The starting design is a 94-residue minibinder that lays its first and third helices against the PUB domain of Drosophila melanogaster protein tamozhennic.

Target: QNAIVAFETISQYANNLFTKPWRKEYRTLKTYSGCFQHDIQSRLLDAEQLFLAMGYRRAAEDTFVLEG

Starting design: DPNAGLPPKQRLLNSTRNELRMVKDVKADAKKAGIPAEREAERNERRLRKLERKIQAIPEEDMTDDVIAAILSILLDILVWIVRVIVALIRAAQ

Here is the predicted structure of the unmutated complex.
């Protein structure tokens, strides 16, 4: 069930990116974010590989960004 | 949280149905933007409808961790595609 919560969170993030593309905050994943860390990183062993497959790149130790 | 307290089967059904809606939405926008996504979108729609039927057929007591992981693997694969189409749409609007 923990993996289901992580998926739901990622899916909500994708939906926000689609419906609010002008909001730059959805193009940047801050891995130190409490909600994001607790719901995604702590529950998925391969979260970095998933974000890379989606087209994100690591911009800093604590940050993934979408670069066009 | 609309999913709070729901059993795993219902959460996976909700996720599958939401993802099907997202595939349809990005397909429509990609068509308007001239981004070639229609064939893969239709393939992913078929994958999601099949997945929904399979989940419905699994009794709640059979929703083991291995079964849940297999379902999530399919959902994640399609979500990756959805995000890549969204990125293409964002680039086209710039």
């Amino acid at each position: 069930q923990n993996a289901i919560v992580a998926f739901e969170t990622i899916s909500q993030y994708a939906n926000n990116l689609f419906t609010k593309p002008w909001r730059k905050e959805y193009r940047t994943l801050k891995t130190y974010s409490g909600c994001f860390q607790h719901d995604i990183q702590s529950r998925l062993l391969d979260a970095e590989q998933l974000f890379l497959a989606m087209g994100y790149r690591r911009a800093a130790e604590d940050t993934f960004v979408l670069e066009g | 949280d609309p999913n709070a307290g729901l059993p795993p089967k219902q959460r996976l059904l909700n996720s599958t149905r939401n993802e099907l809606r997202m595939v349809k939405d990005v397909k429509a926008d990609a068509k308007k933007a001239g981004i070639p996504a229609e064939r893969e979108a239709e393939r992913n729609e078929r994958r999601l409808r099949k997945l929904e039927r399979k989940i419905q057929a699994i009794p709640e007591e059979d929703m083991t961790d291995d079964v849940i992981a297999a379902i999530l693997s399919i959902l994640l694969d399609i979500l990756v595609w959805i995000v890549r189409v969204i990125v293409a749409l964002i680039r086209a609007a710039q």

Binder helix 3 supplies a hydrophobic stripe: L72, L75, L76 and L79 gather around target F7, V80, V83 and R84 cover target M54, and I86 and I90 reach target L17. From helix 1, R11 forms a salt bridge with target E8, while D25, V26 and D29 rest on target F18.

All structures and binding effects here are computed predictions, not experimental findings. Each trial modifies the template, meaning the best design so far, and residues belong to the binder unless marked as the target's.

Trial 1 combines L72→F, R84→A, I86→Y and I90→W, and next to the template the variant is predicted to bind far worse. The original side chains touch target A3, I4, F7, L17, F18, P21 and M54, but the variant cannot be placed reliably, so its contacts are unknown. Three bulky aromatics may crowd the interface, and alanine may fall short of target M54.

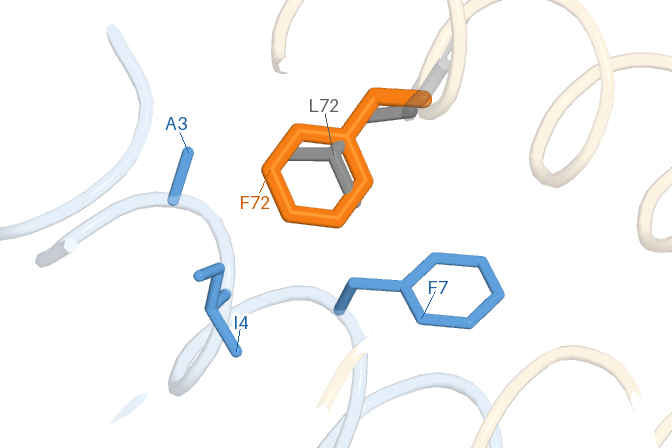
L72→F, with the old side chain gray, the new one orange and target A3, I4 and F7 blue. Dashes in these pictures mark polar contacts in a single prediction; the text counts only contacts that most of the models share.

In trial 2, E19→N with R91→E seems to help predicted binding. N19 grazes target F7 and S11, where glutamate grazed only the former. Position 91 gives up a hydrogen bond to the backbone of target E67, and Q94 settles against target G68. These small shifts do not clearly explain the gain. Both replacements enter the template.

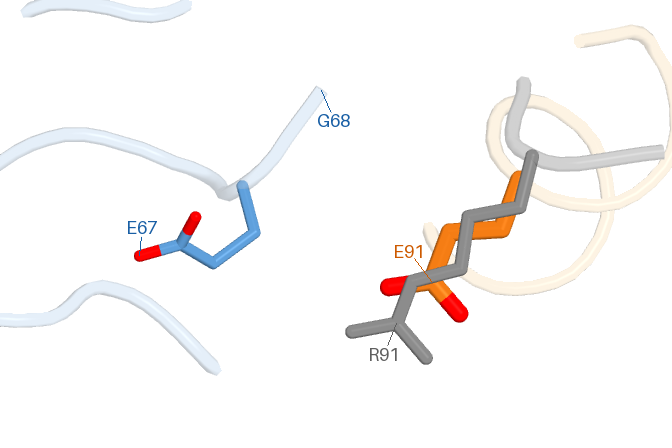
R91→E beside target E67 and G68.

Relative to the template, S15→N, D29→E and V80→I in trial 3 make the modelled interaction weaker. N15 adds a hydrogen bond to target E8, and E29 and I80 keep their predecessors' partners. However, N3 stops packing against target E8 and R84 against target M54, which may outweigh the new bond.

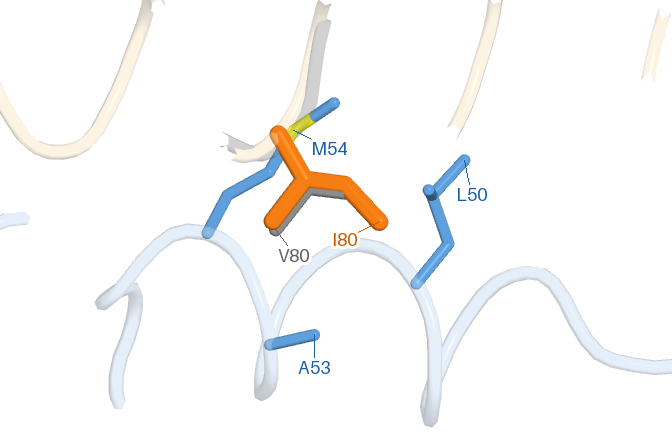
V80→I with target L50, A53 and M54.

As for E52→D and A69→G in trial 4, the binder is expected to bind about as well as before. Neither position has a lasting target contact with either side chain, and the template stays.

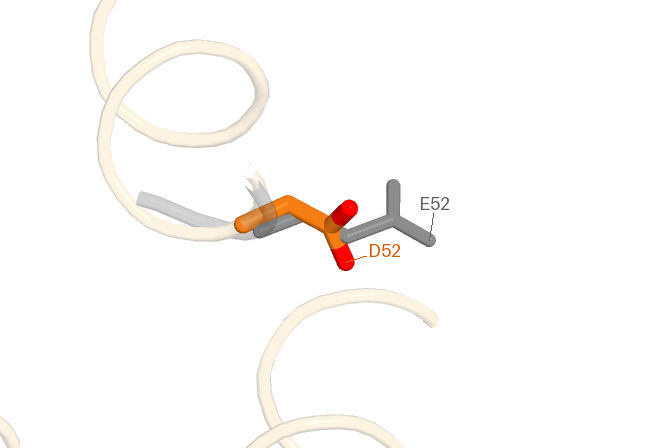
E52→D, with no target residue close enough to draw.

With N18→D, D29→A and K50→E in trial 5, predicted affinity holds. Positions 18 and 50 stay off the target. A29 still touches target F18, now joined by L89, suggesting that this aromatic ring has no need of an acidic neighbor. Nothing is carried forward.

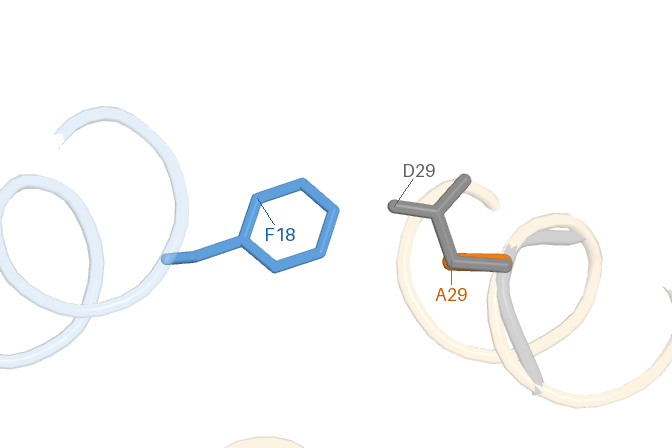
D29→A next to target F18.

Trial 6 sets S15→A, N19→E, T64→D and E91→R against the template, and its computed binding is worse. A15 still meets target F7, E19 only brushes it, and D64 and R91 have no steady partner. R84 loses its packing against target M54. The trial undoes both replacements from trial 2, which plausibly contributes.

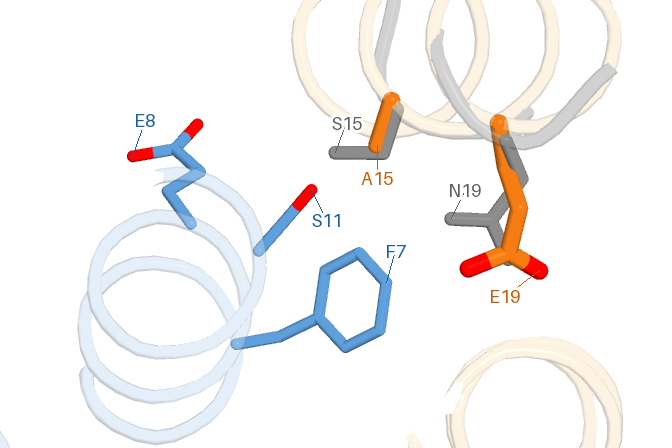
S15→A and N19→E near target F7, E8 and S11.

Next to the template, the E45→M and A69→G variant of trial 7 is predicted to bind equally well. Both positions remain out of contact, and glycine at 69 again appears tolerated. The template is unchanged.

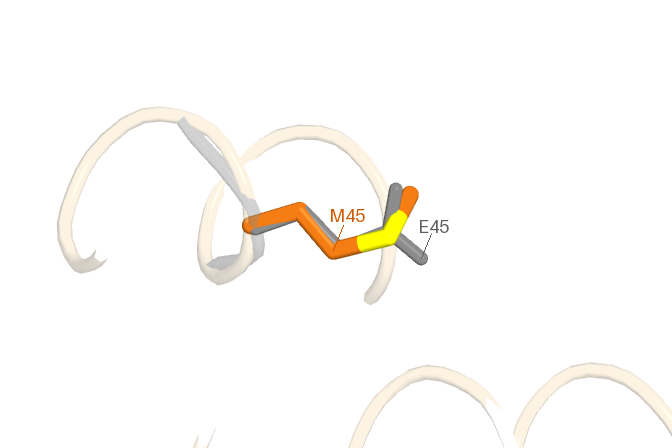
E45→M, with no target residue in drawing range.

In trial 8, N3→K, L72→F and L79→H seem to hurt predicted binding severely. K3 and F72 keep the same packing partners. L79 lies among target F7, I10, S11 and M54, and histidine retains all but the serine. Burying a polar ring in this greasy patch is probably costly, although L72→F, shared with trial 1, may also be responsible.

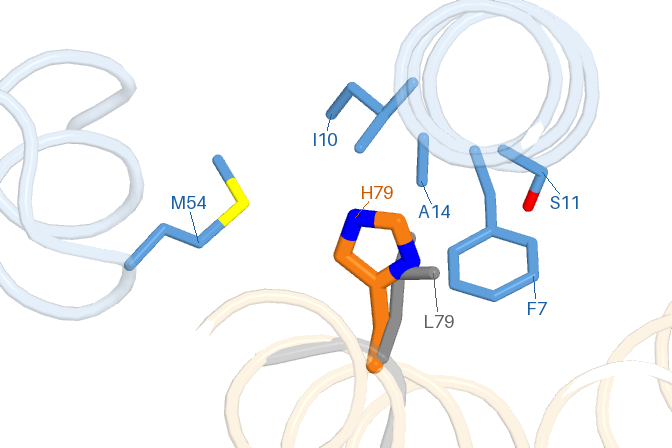
L79→H among target F7, I10, S11, A14 and M54.

Trial 9's N19→L, D29→A and D66→S make the modelled interaction neither stronger nor weaker. L19 rests against target F7, which asparagine only skimmed, A29 stays on target F18, and position 66 touches no target residue. The added hydrophobic contact brings no evident benefit, and the template stands.

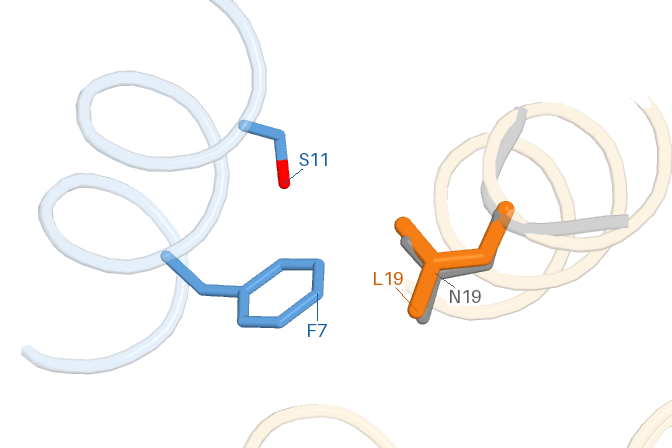
N19→L beside target F7 and S11.

With S15→Q, V26→M, V80→I and R84→K in trial 10, predicted binding ends up about where it was. Q15 gains a hydrogen bond to target S11, while M26 and I80 keep the same neighbors. K84 loses arginine's hydrogen bond to the backbone of target A53 and most of its contact with target M54. Gains and losses may cancel, and none of the four is kept.

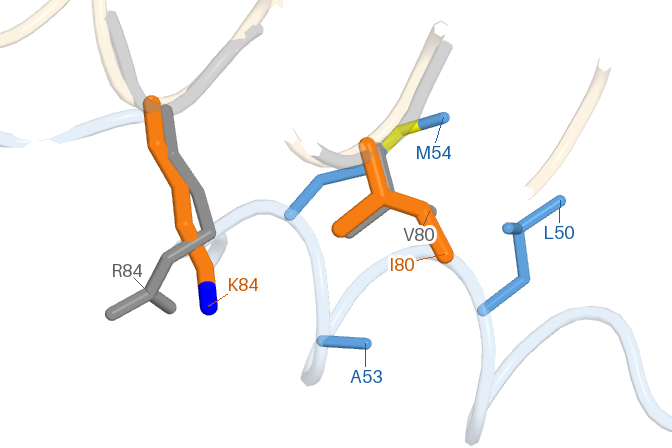
V80→I and R84→K with target L50, A53 and M54.

As a result of N18→D, K27→E, D29→A and W81→F in trial 11, predicted affinity increases. Of these positions only 29 touches the target, at its F18, where L89 also comes into contact. Trial 5 shares N18→D and D29→A without a gain, so K27→E or W81→F may help indirectly, or K50→E may have masked a benefit there. All four replacements join the template.

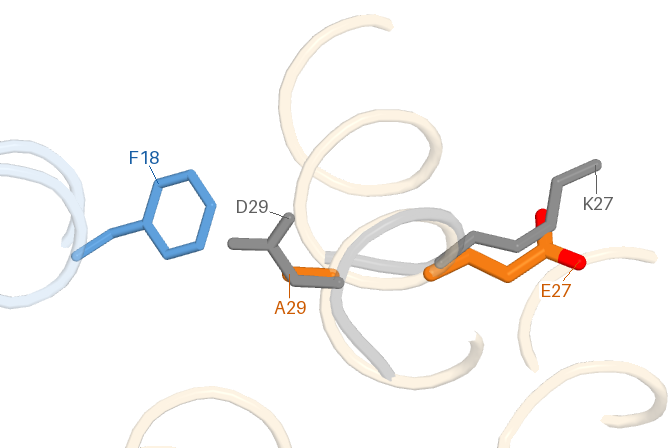
D29→A and K27→E, shown with target F18.

Trial 12 compares R43→E, E52→D and E61→S with the new template, and computed binding is equivalent. These helix 2 and loop positions make no steady target contact before or after, and the replacements are not adopted.

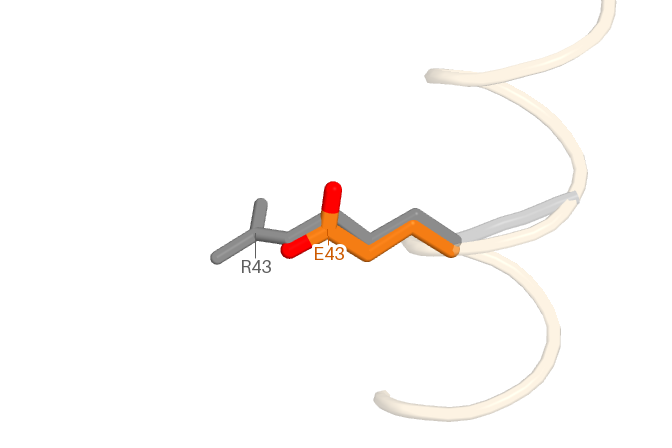
R43→E, with no target residue near enough to show.

The E27→K, K50→E, A57→G and E61→S variant of trial 13 is predicted to bind worse than the template. Contacts explain little: none of these positions meets the target, and I90 leaves target P21 just as it does in the neutral trial 12. Reversing the charges at 27 and 50 could matter, as could a glycine loosening helix 2.

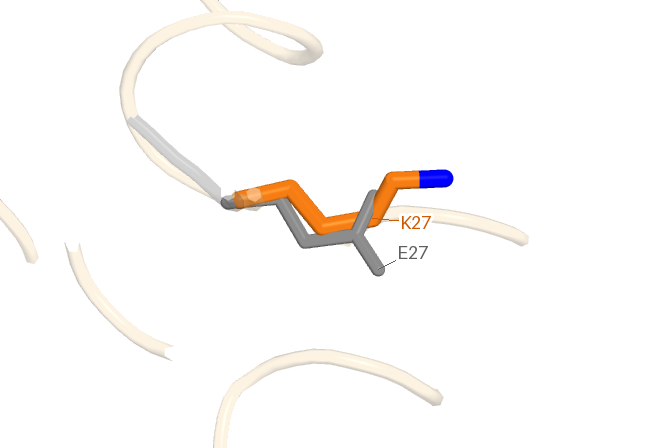
E27→K, with no target residue close enough to appear.

In trial 14, D66→E with R84→E seems to hurt predicted binding badly. Position 66 stays out of contact. R84 hydrogen-bonds to the backbone of target A53 and lies against target M54, whereas E84 scarcely reaches the alanine. Glutamate cannot donate a hydrogen bond to a backbone carbonyl, making this replacement the likelier cause.

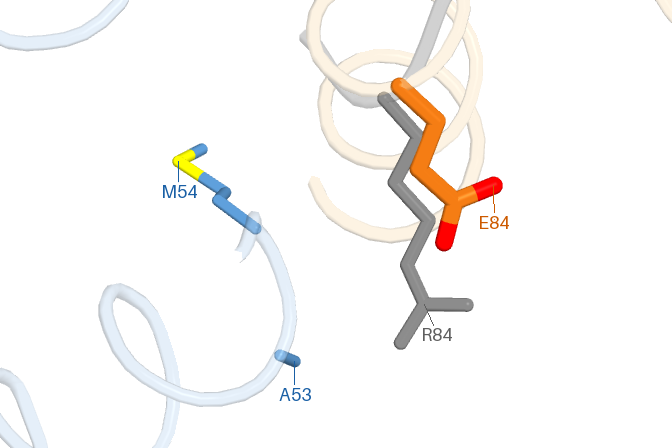
R84→E beside target A53 and M54.

Relative to the template, L72→N, L75→V and R84→L in trial 15 make the modelled interaction much weaker. N72 loses target I4, V75 still touches target F7, and L84 keeps target M54 but not the backbone hydrogen bond. L79 also slips off target F7 and M54, suggesting that the replacements together unsettle the central packing.

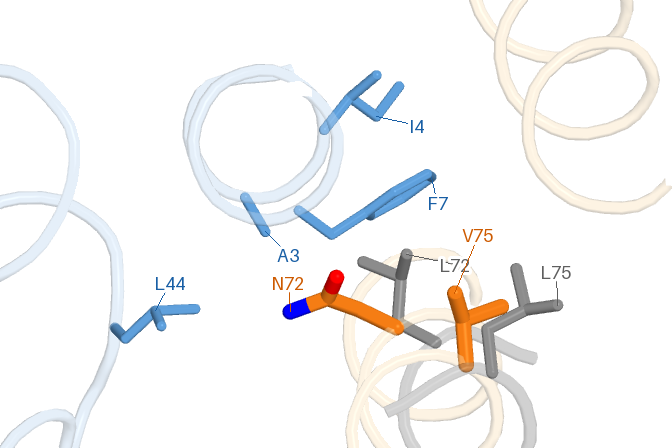
L72→N and L75→V with target A3, I4, F7 and L44.

As for M22→N and L76→Y in trial 16, the binder is expected to bind worse. M22 lies against target A14 and N15, while the shorter, polar asparagine makes only glancing contact. Y76 keeps target F7 and L50, adds target I10 and L44, and hydrogen-bonds to the backbone of target F7. Either losing methionine outweighs these additions, or tyrosine fits less comfortably than its contacts suggest.

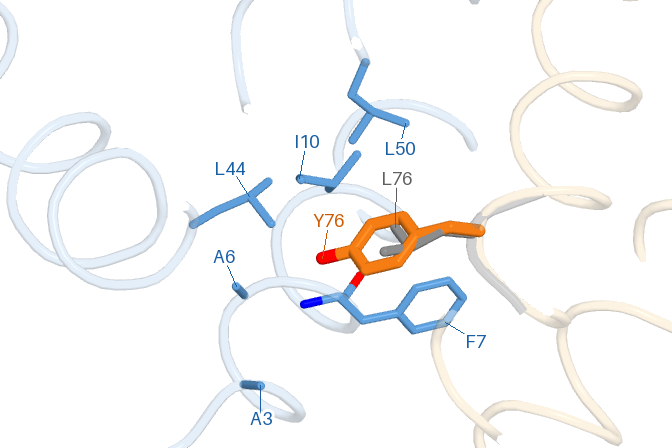
L76→Y among target F7, I10, L44 and L50.

With E61→S, D66→S and I74→T in trial 17, predicted affinity increases slightly. None of these positions holds a target contact before or after, so the interface offers no explanation. All three are carried forward.

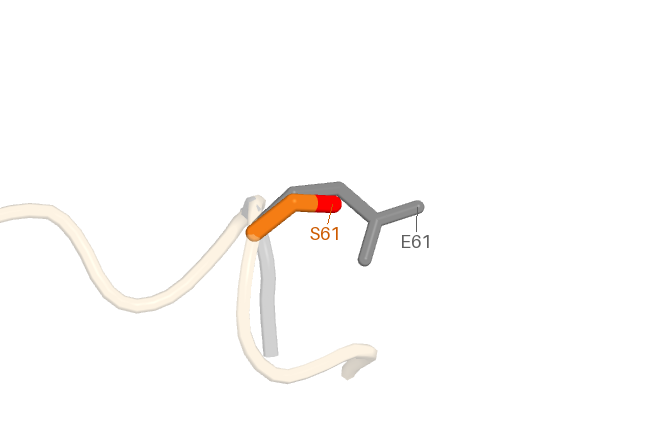
E61→S, with no target residue within drawing distance.

Trial 18 weighs R11→H, L76→I and V83→F against the template, and computed binding is equivalent. H11 loses the salt bridge to target E8, N3 also lets go of that residue, and I76 keeps leucine's partners. F83 extends from target M54 to target I10, Y13, A14, L17 and Y56, possibly offsetting the polar losses. The template stays.

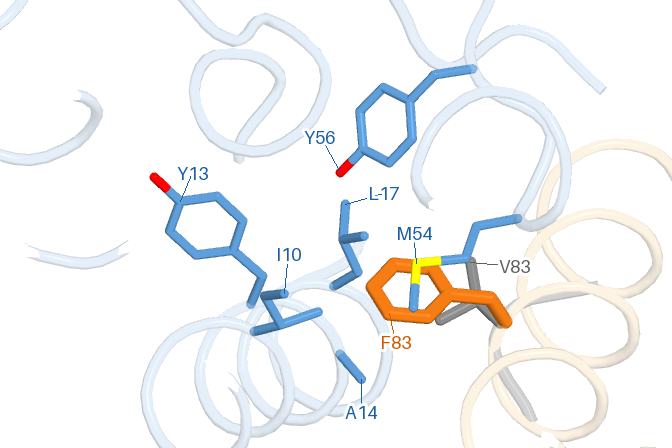
V83→F among target I10, Y13, A14, L17, M54 and Y56.

The best design is the one from trial 17, carrying N18→D, E19→N, K27→E, D29→A, E61→S, D66→S, I74→T, W81→F and R91→E. It is predicted to bind far better than the start, with moderate confidence in its modelled interface.

Final design: DPNAGLPPKQRLLNSTRDNLRMVKDVEAAAKKAGIPAEREAERNERRLRKLERKIQAIPESDMTDSVIAAILSTLLDILVFIVRVIVALIEAAQ

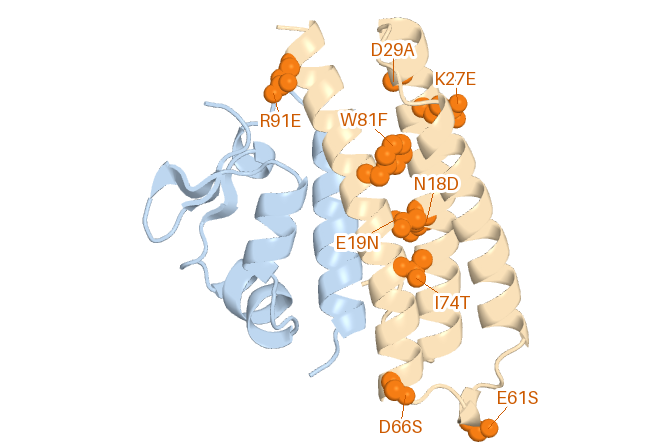
The final complex, with the target pale blue, the binder pale orange and side chains that differ from the start as orange spheres.

For this target, the predictions favor an intact aliphatic stripe on helix 3: leucines at 72, 75, 76 and 79 around target F7, valines at 80 and 83 on target M54, and isoleucines at 86 and 90 on target L17. They favor arginine at 84, which combines packing with a backbone hydrogen bond, although lysine is tolerated in one combination. Around this core, the best design keeps N3 and R11 as polar partners for target E8 and M22 against target A14 and N15. Target F18 is covered by D25, V26, A29, I86 and L89, with a small side chain sufficing at 29.

The predictions disfavor combinations that put polar residues at 22, 72 or 79, aromatics at 72 or 76, or an acidic or nonpolar residue at 84. Position 83 appears to have room for phenylalanine. The predicted gains come from replacements at the rim or away from the target, and because every trial changes several residues, each single-position preference remains an inference.